User: The target is a DUF4258 domain-containing protein from Desulfitobacterium. Its site combines a helical patch with strands and loops, and the binder is a nanobody.

Target: MCDLGIEGRCQNPVECEKRRLIFKAQNEKMLELFGHTEFELFKRAFKEKGFDSLKKDPKRTHSADRAYERAISEAEIRSVFKNGDIVEYYQGNGIKKMLLWGFHYLGRKKYRPIHVVLKKEMTESMWEIATVYDPRSQPWLWNKEIYSERICFCKKRFL

Starting binder: QVQLVESGGGLVQAGGSLRLSCAASESLSSIYVVGWFRQAPGPEREFVATIHISSGITYYRNSVKGRFTISRDNAKNTVYLQMNNMKPEDTAVYYCAAGALDREDKKQYALYWGQGTQVTVSS

Structure prediction before any mutation:
Amino acid sequence: MCDLGIEGRCQNPVECEKRRLIFKAQNEKMLELFGHTEFELFKRAFKEKGFDSLKKDPKRTHSADRAYERAISEAEIRSVFKNGDIVEYYQGNGIKKMLLWGFHYLGRKKYRPIHVVLKKEMTESMWEIATVYDPRSQPWLWNKEIYSERICFCKKRFL
Amino acid sequence: QVQLVESGGGLVQAGGSLRLSCAASESLSSIYVVGWFRQAPGPEREFVATIHISSGITYYRNSVKGRFTISRDNAKNTVYLQMNNMKPEDTAVYYCAAGALDREDKKQYALYWGQGTQVTVSS
Repeated sequence: MCDLGIEGRCQNPVECEKRRLIFKAQNEKMLELFGHTEFELFKRAFKEKGFDSLKKDPKRTHSADRAYERAISEAEIRSVFKNGDIVEYYQGNGIKKMLLWGFHYLGRKKYRPIHVVLKKEMTESMWEIATVYDPRSQPWLWNKEIYSERICFCKKRFL
Repeated sequence: QVQLVESGGGLVQAGGSLRLSCAASESLSSIYVVGWFRQAPGPEREFVATIHISSGITYYRNSVKGRFTISRDNAKNTVYLQMNNMKPEDTAVYYCAAGALDREDKKQYALYWGQGTQVTVSS
């Protein structure tokens, strides 16, 4: 059940479910053949070099306040890299992308779900963080409580 | 264009071992990943194992972990699947697949499939 911009209501549930089944089948194959080994290779590099294993993020916007998304710290990103999982894998137009998912412990039995999108050109060895976000900001897109599985397929393309 | 030839299939008793080979027509250095898949009567083709050629990192279906090992021999342009402690449920046609740059669109990987080798595990 999905609907971008309308509190989780899907405007065309039959078409959305059809897209979901196609996506899940394709994504499962991409993860099995490519994604899991890519993430393991990335984790090996990160374990040895930390954030030096990533292409330098542009000195962009150290988004100065929580209103921006920048509310996600290096510690939270590190939690995803160490303890998270790859949930989507894409390739095309010379680019590879991974959607990573994990939780960051906040204390008192509370956890924050975190998504990290990594991308790189197929000819390069180092990944780059394309975006980092808390999936609860758009909760209608994801399975509730866990936020590891896409449930909105009103758009045909992601990442 | 990558061509793959599987060999090493056959009949084995439960608990036994077989080693499958997937010989590639070109150097493994031009191949990004090699995976093994299998198809039994009825069910769809299922993933078994994959190896990232340049790093040697592997990934396995849970039901074969600890029993199967995927490996590579770059000098022979060959990827192996060592299958130990085999069970009747492992009976299937085993296919290798290689991910390498698409010949027509080098901005993506394409899959190249072998023709399969039959593995039968008798109880």

How do they meet?

Reply: Binder CDR1 and CDR2 face the helical patch around target Leu33, Phe34 and Leu41, while CDR3 reaches target Gln91 to Lys96. Nanobody numbering is sequential. All structures and outcomes here are computed, with no experimental confirmation.

User: The first trial makes binder edits p.Tyr32Trp, p.Tyr59Ile and p.Leu101Tyr. What happens?

Reply: Tyr32 touches target Phe34 and hydrogen-bonds to Glu38 and Lys96, Tyr59 hydrogen-bonds to target His36, and Leu101 grazes target Met122. The variant ranks far worse than the start. It has no reliable pose, though losing the tyrosine hydroxyls may contribute.

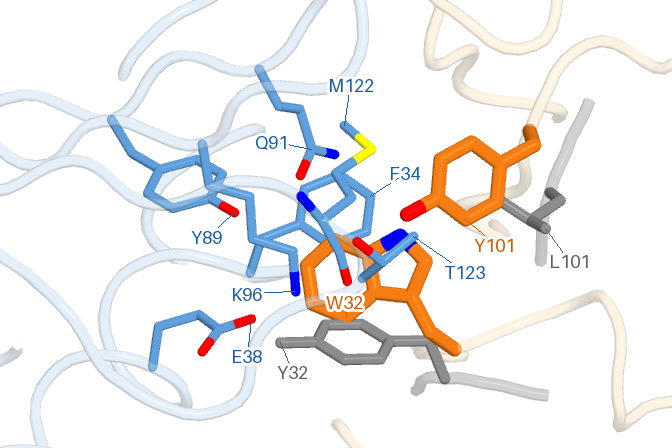
Edits p.Tyr32Trp and p.Leu101Tyr near target Phe34, Glu38 and Met122, with old side chains gray, new ones orange and target residues blue. Throughout, dashed lines are the polar contacts of just the one model drawn; some don't hold up in repeat predictions, and the text doesn't count them.

User: What about p.Ser55Ile, p.Ile57Leu and p.Tyr59Thr?

Reply: In CDR2, Ser55 skims target Leu41 and Arg44, Ile57 rests against both plus Thr37 and Glu40, and Tyr59 meets target His36. Predicted affinity decreases sharply. No dependable pose emerges; the reshaped loop may fit the helix poorly.

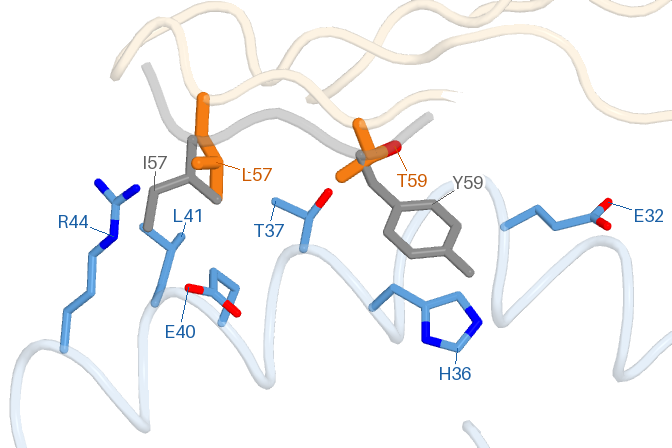
Edits p.Ile57Leu and p.Tyr59Thr beside target His36, Thr37 and Leu41.

User: And p.Ser55Val with p.Leu101Gln?

Reply: Both are peripheral, Ser55 by target Leu41 and Arg44, CDR3's Leu101 by target Met122. The pair is computed to be strongly unfavorable. Its placement is uncertain, and those faint contacts don't explain the result.

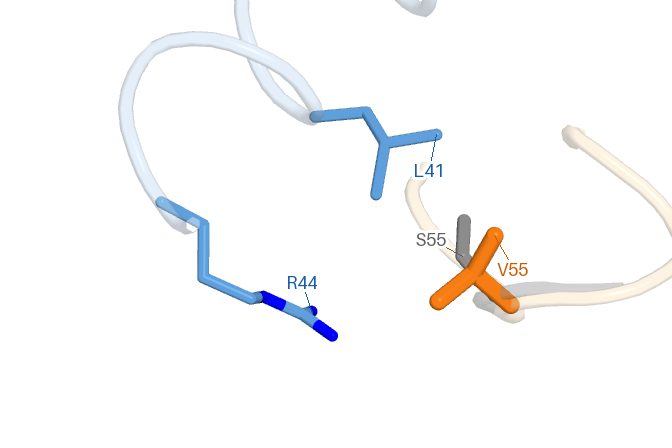
Edit p.Ser55Val near target Leu41 and Arg44.

User: How does p.Gln108Tyr fare alone?

Reply: Gln108, in CDR3, only brushes target Met122. Predicted affinity is much lower. Without a trustworthy pose, crowding by the aromatic ring is only a guess.

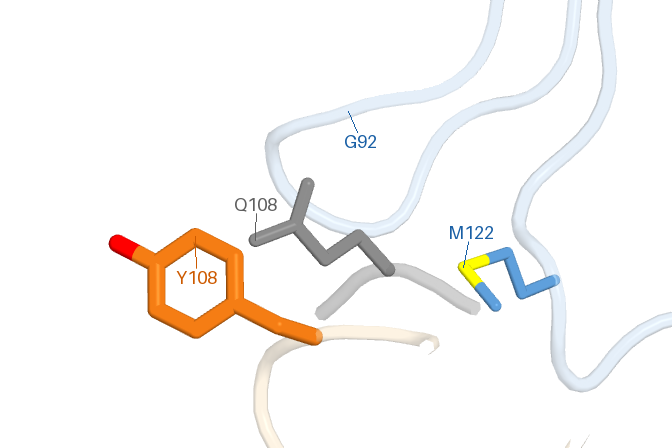
Edit p.Gln108Tyr, overlaid on the earlier pose, near target Gly92 and Met122.

User: What of p.Gly35Trp, p.Tyr59Phe and p.Leu111Asn?

Reply: Target Leu33 is grazed by CDR1's Gly35 and covered by CDR3's Leu111, while Tyr59 bonds to target His36. This ranks far worse. The pose is unresolved, but added bulk and polarity may disturb the hydrophobic packing around Leu33.

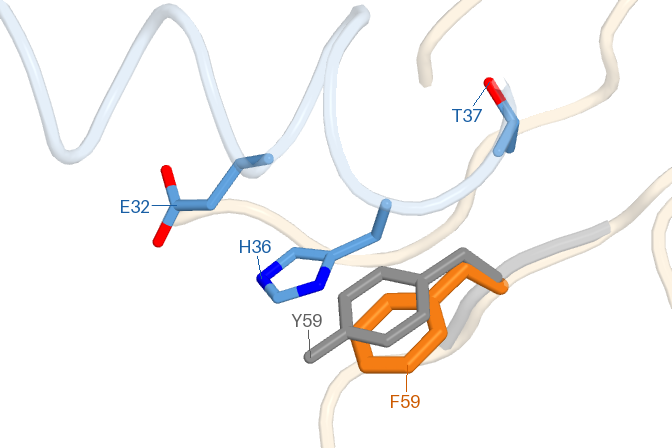
Edit p.Tyr59Phe, overlaid on the earlier pose, near target His36.

User: And p.Thr50Leu, p.Ser55Leu and p.Tyr59Asp?

Reply: CDR2's Thr50 hydrogen-bonds to the backbone of target Leu33, Ser55 skims target Leu41, and Tyr59 meets target His36. Predicted affinity decreases greatly, with no credible pose. Leucine cannot replace threonine's hydroxyl, which is one possible cause.

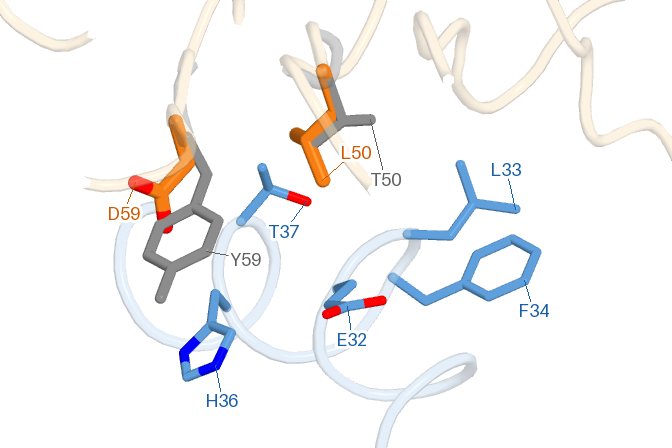
Edits p.Thr50Leu and p.Tyr59Asp, overlaid on the earlier pose, near target Leu33 and His36.

User: How about p.Ile57Tyr, p.Tyr59His and p.Leu111Phe?

Reply: Ile57 and Tyr59 lie along the target helix bearing His36 and Leu41, and Leu111 touches target Leu33. The set is computed to be very unfavorable. Its contacts are uncertain; rings may be too bulky where aliphatic side chains sit.

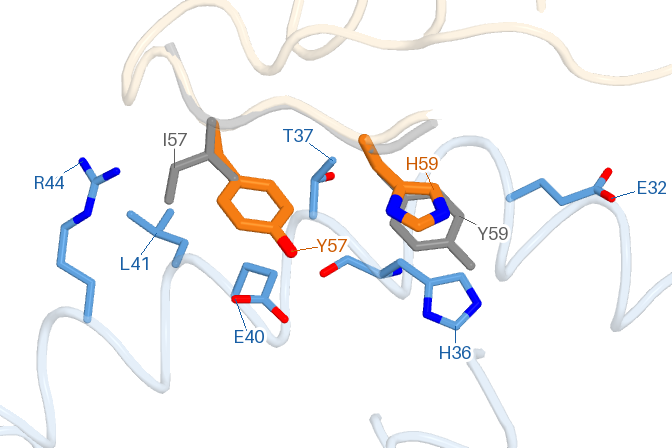
Edits p.Ile57Tyr and p.Tyr59His, overlaid on the earlier pose, near target His36 and Leu41.

User: What follows from p.Gly35Asn, p.Ser55Thr and p.Leu111Val?

Reply: Leu111 contacts target Leu33, Gly35 grazes it, and Ser55 skims target Leu41 and Arg44. Predicted affinity is far lower, and the pose is unreliable. Position 35 may lack room for a side chain, but this trial cannot isolate that.

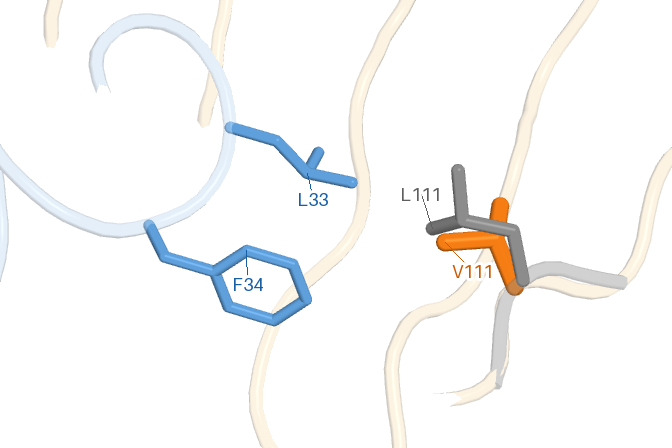
Edit p.Leu111Val, overlaid on the earlier pose, near target Leu33 and Phe34.

User: And p.Ile57Asp, p.Tyr59Leu and p.Tyr109Asp?

Reply: Ile57 and Tyr59 line the target helix. CDR3's Tyr109 nestles among target Phe34, Gln91, Lys96 and Met122, its backbone hydrogen-bonding to Gln91. The variant ranks far worse. It has no convincing pose, perhaps because burying charged aspartates is costly.

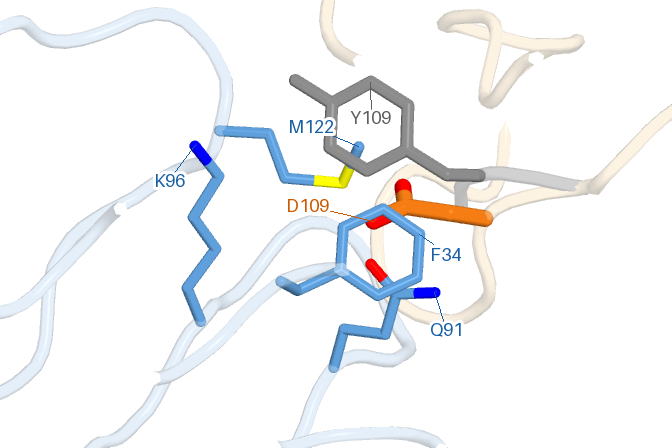
Edit p.Tyr109Asp, overlaid on the earlier pose, near target Phe34, Gln91 and Lys96.

User: What about p.Ile57Phe with p.Lys107Thr?

Reply: Ile57 sits by target Thr37 and Leu41. CDR3's Lys107 lies against target Asn93 and Gly94, bonding backbone to backbone with Gly94. Predicted affinity decreases steeply. The pose is uncertain; either the larger ring or the shorter threonine could be responsible.

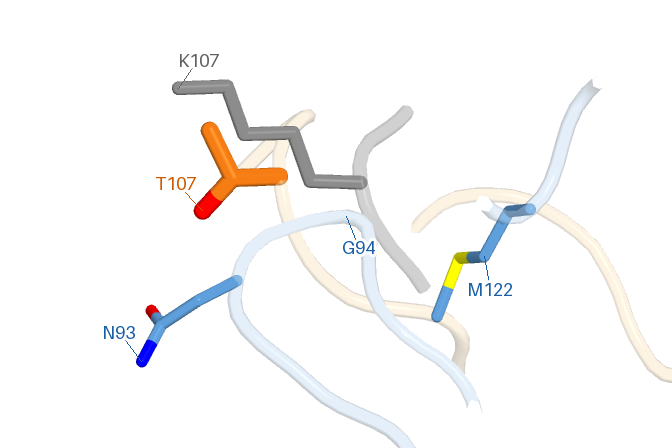
Edit p.Lys107Thr beside target Asn93 and Gly94.

User: And p.Lys107Arg alone?

Reply: This replaces the same lysine against target Asn93 and Gly94. Predicted affinity increases, making this the current lead. Arg107 keeps the Gly94 bond and adds hydrogen bonds to Asn93's backbone through both its own backbone and its side chain, although binder Val33 loses touch with target Leu33. The guanidinium group probably anchors this loop better than lysine's amine.

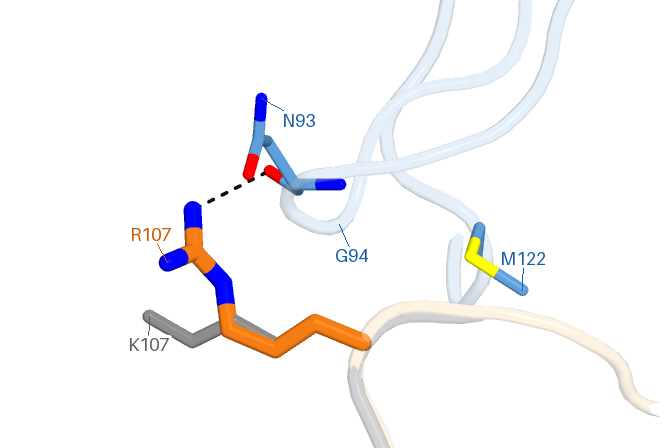
Edit p.Lys107Arg beside target Asn93 and Gly94.

User: What does p.Gln108Asn do to the current lead?

Reply: Gln108 lightly touches target Gln91, Gly92 and Met122. The edit is computed to be strongly unfavorable. Asn108 hydrogen-bonds to target Asn93's backbone, but binder Tyr109 loses its backbone bond to target Gln91. The shorter amide may tug CDR3 out of position in this design.

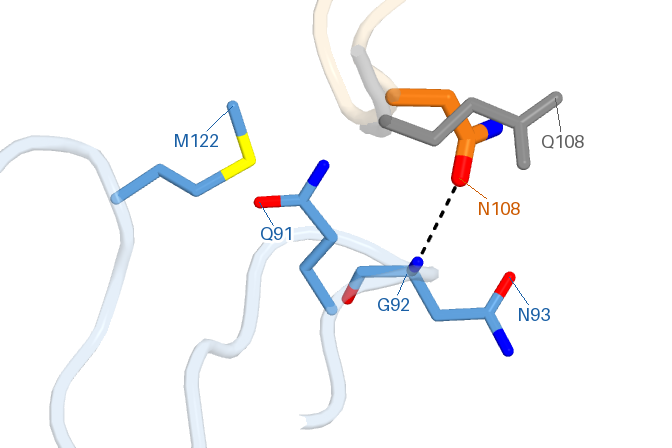
Edit p.Gln108Asn near target Gln91, Gly92 and Asn93.

User: How about p.Tyr59His with p.Gly99Leu?

Reply: In the current lead, Tyr59 leans on target His36, and CDR3's Gly99 grazes target Phe34. The pair ranks far worse, with no dependable pose. A smaller ring at 59 or crowding at 99 might explain it.

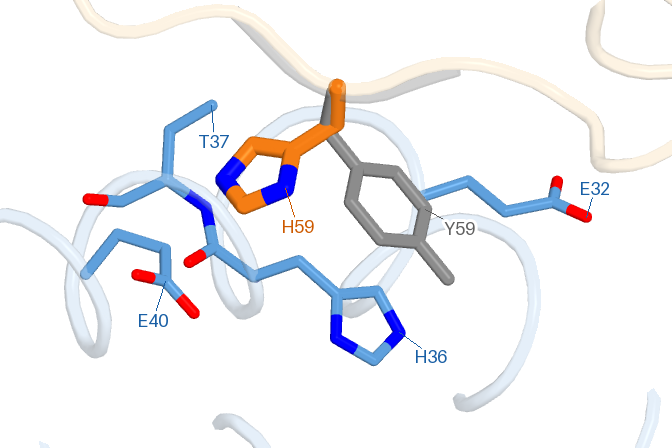
Edit p.Tyr59His, overlaid on the earlier pose, near target His36.

User: And p.Arg107Thr with p.Gln108Asn?

Reply: Arg107 bonds to target Asn93 and Gly94, while Gln108 brushes target Gln91, Gly92 and Met122. Predicted affinity is much lower. Thr107 keeps only the Gly94 bond and local packing, and Asn108 bonds to the backbone of target Gly92 and Asn93. Binder Tyr109 again loses its Gln91 bond, suggesting that new hydrogen bonds need not repay those displaced.

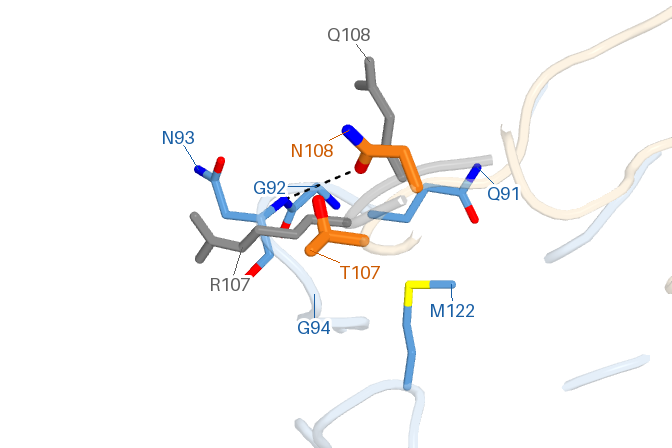
Edits p.Arg107Thr and p.Gln108Asn along target Gln91 to Gly94.

User: What of p.Tyr32Phe, p.Gly35Ile and p.Ser55Val?

Reply: Tyr32 bonds to target Glu38 and Lys96; Gly35 and Ser55 skim target Leu33 and Leu41, respectively. This ranks far worse and cannot be placed reliably. Phenylalanine lacks the hydroxyl for those bonds, though added bulk elsewhere could also matter.

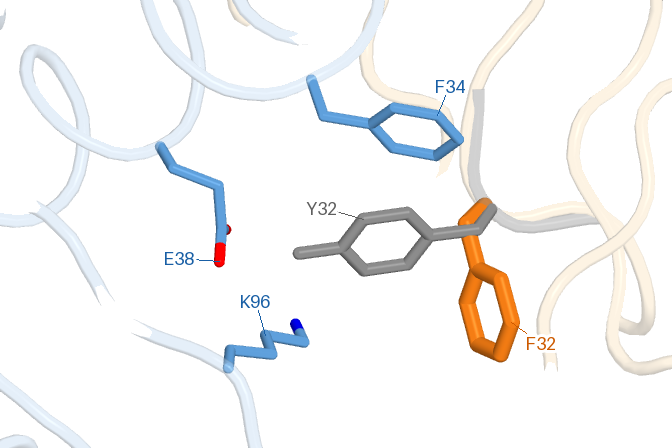
Edit p.Tyr32Phe, overlaid on the earlier pose, near target Phe34, Glu38 and Lys96.

User: How does p.Ala110Lys fare?

Reply: Ala110, in CDR3, has no persistent target contact. Predicted affinity is essentially unchanged, so the current lead stays. Lys110 makes no lasting contact either, which probably explains the tolerance.

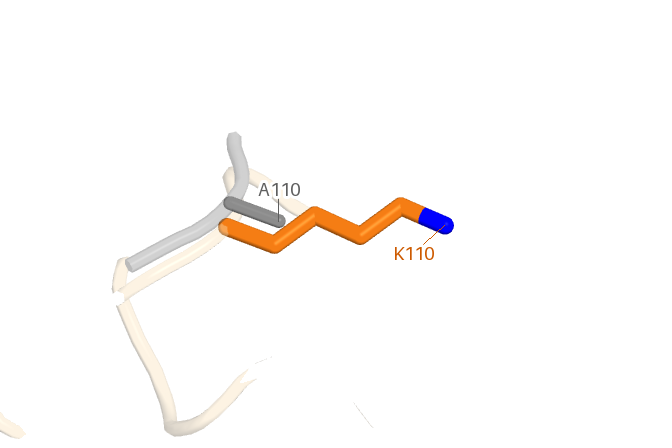
Edit p.Ala110Lys, with no target residue close enough to draw.

User: And p.Ile57Val, p.Gln108Asn and p.Leu111Val?

Reply: Ile57 touches target Thr37, Glu40, Leu41 and Arg44, Gln108 brushes target Gln91, and Leu111 covers target Leu33 and Phe34. The combination ranks better and becomes the current lead. Val57 gives up only Glu40, Val111 keeps its partners, and Asn108 bonds to target Asn93's backbone. Target Leu33 regains binder Val33 but loses binder Phe37. This time Tyr109's backbone bond survives. The smaller valines may let the binder settle in a way that accommodates Asn108, but no edit can be credited alone.

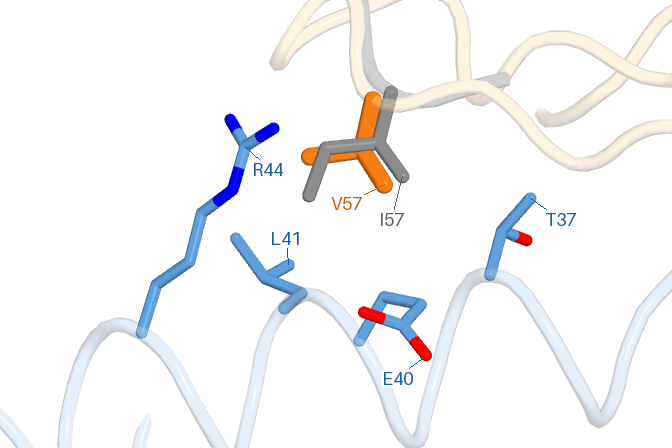
Edit p.Ile57Val beside target Thr37, Glu40, Leu41 and Arg44.

User: What about p.Asn108Gln with p.Ala110Lys?

Reply: Asn108 bonds to target Asn93's backbone, and Ala110 has no stable partner. Predicted affinity is higher, and both edits are kept. Gln108 returns to brushing target Gln91, Gly92 and Met122, while Lys110 makes no lasting contact. These contacts don't explain the gain, though the earlier single edits point tentatively to the restored glutamine.

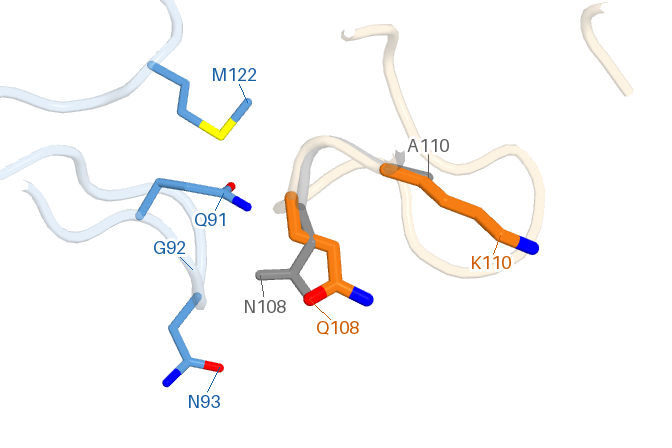
Edits p.Asn108Gln and p.Ala110Lys, with target Gln91, Asn93 and Met122.

User: Which design ranks best overall?

Reply: That last variant, which ranks far better than the start and has a confidently predicted interface. It carries p.Ile57Val, p.Lys107Arg, p.Ala110Lys and p.Leu111Val.

Final binder: QVQLVESGGGLVQAGGSLRLSCAASESLSSIYVVGWFRQAPGPEREFVATIHISSGVTYYRNSVKGRFTISRDNAKNTVYLQMNNMKPEDTAVYYCAAGALDREDKRQYKVYWGQGTQVTVSS

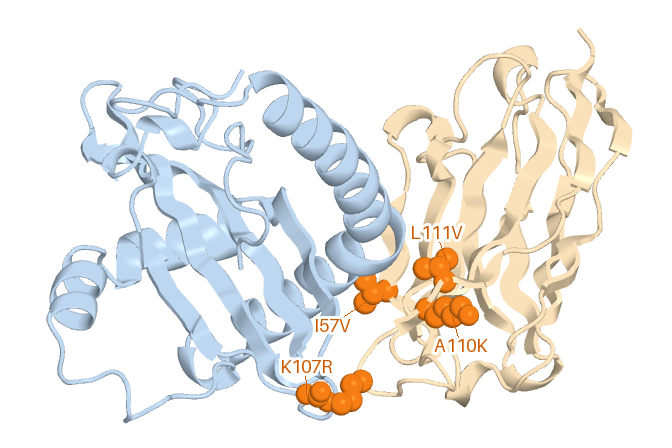
The final complex, target pale blue and binder pale orange, with side chains that differ from the start as orange spheres.

User: What does this target want from a binder?

Reply: The predictions favor compact hydrophobic side chains on the helical patch: binder Val33 and Val111 against target Leu33 and Phe34, and Val57 against target Thr37, Leu41 and Arg44. Along the target's Gln91 to Gly94 stretch, they favor arginine at binder 107 for bonding to backbone, and glutamine at 108.

The best design also retains Tyr32 bonding to target Glu38 and Lys96, Thr50 bonding to target Leu33, Tyr59 against target His36, and Tyr109 bridging target Phe34 and Gln91, though none is edited alone.

The predictions disfavor tyrosine at 108 and edits that cost Tyr109 its backbone bond. Less certainly, since those edits come in groups, they disfavor rings or aspartate at binder 57 and larger residues at Gly35, Ser55 or Gly99.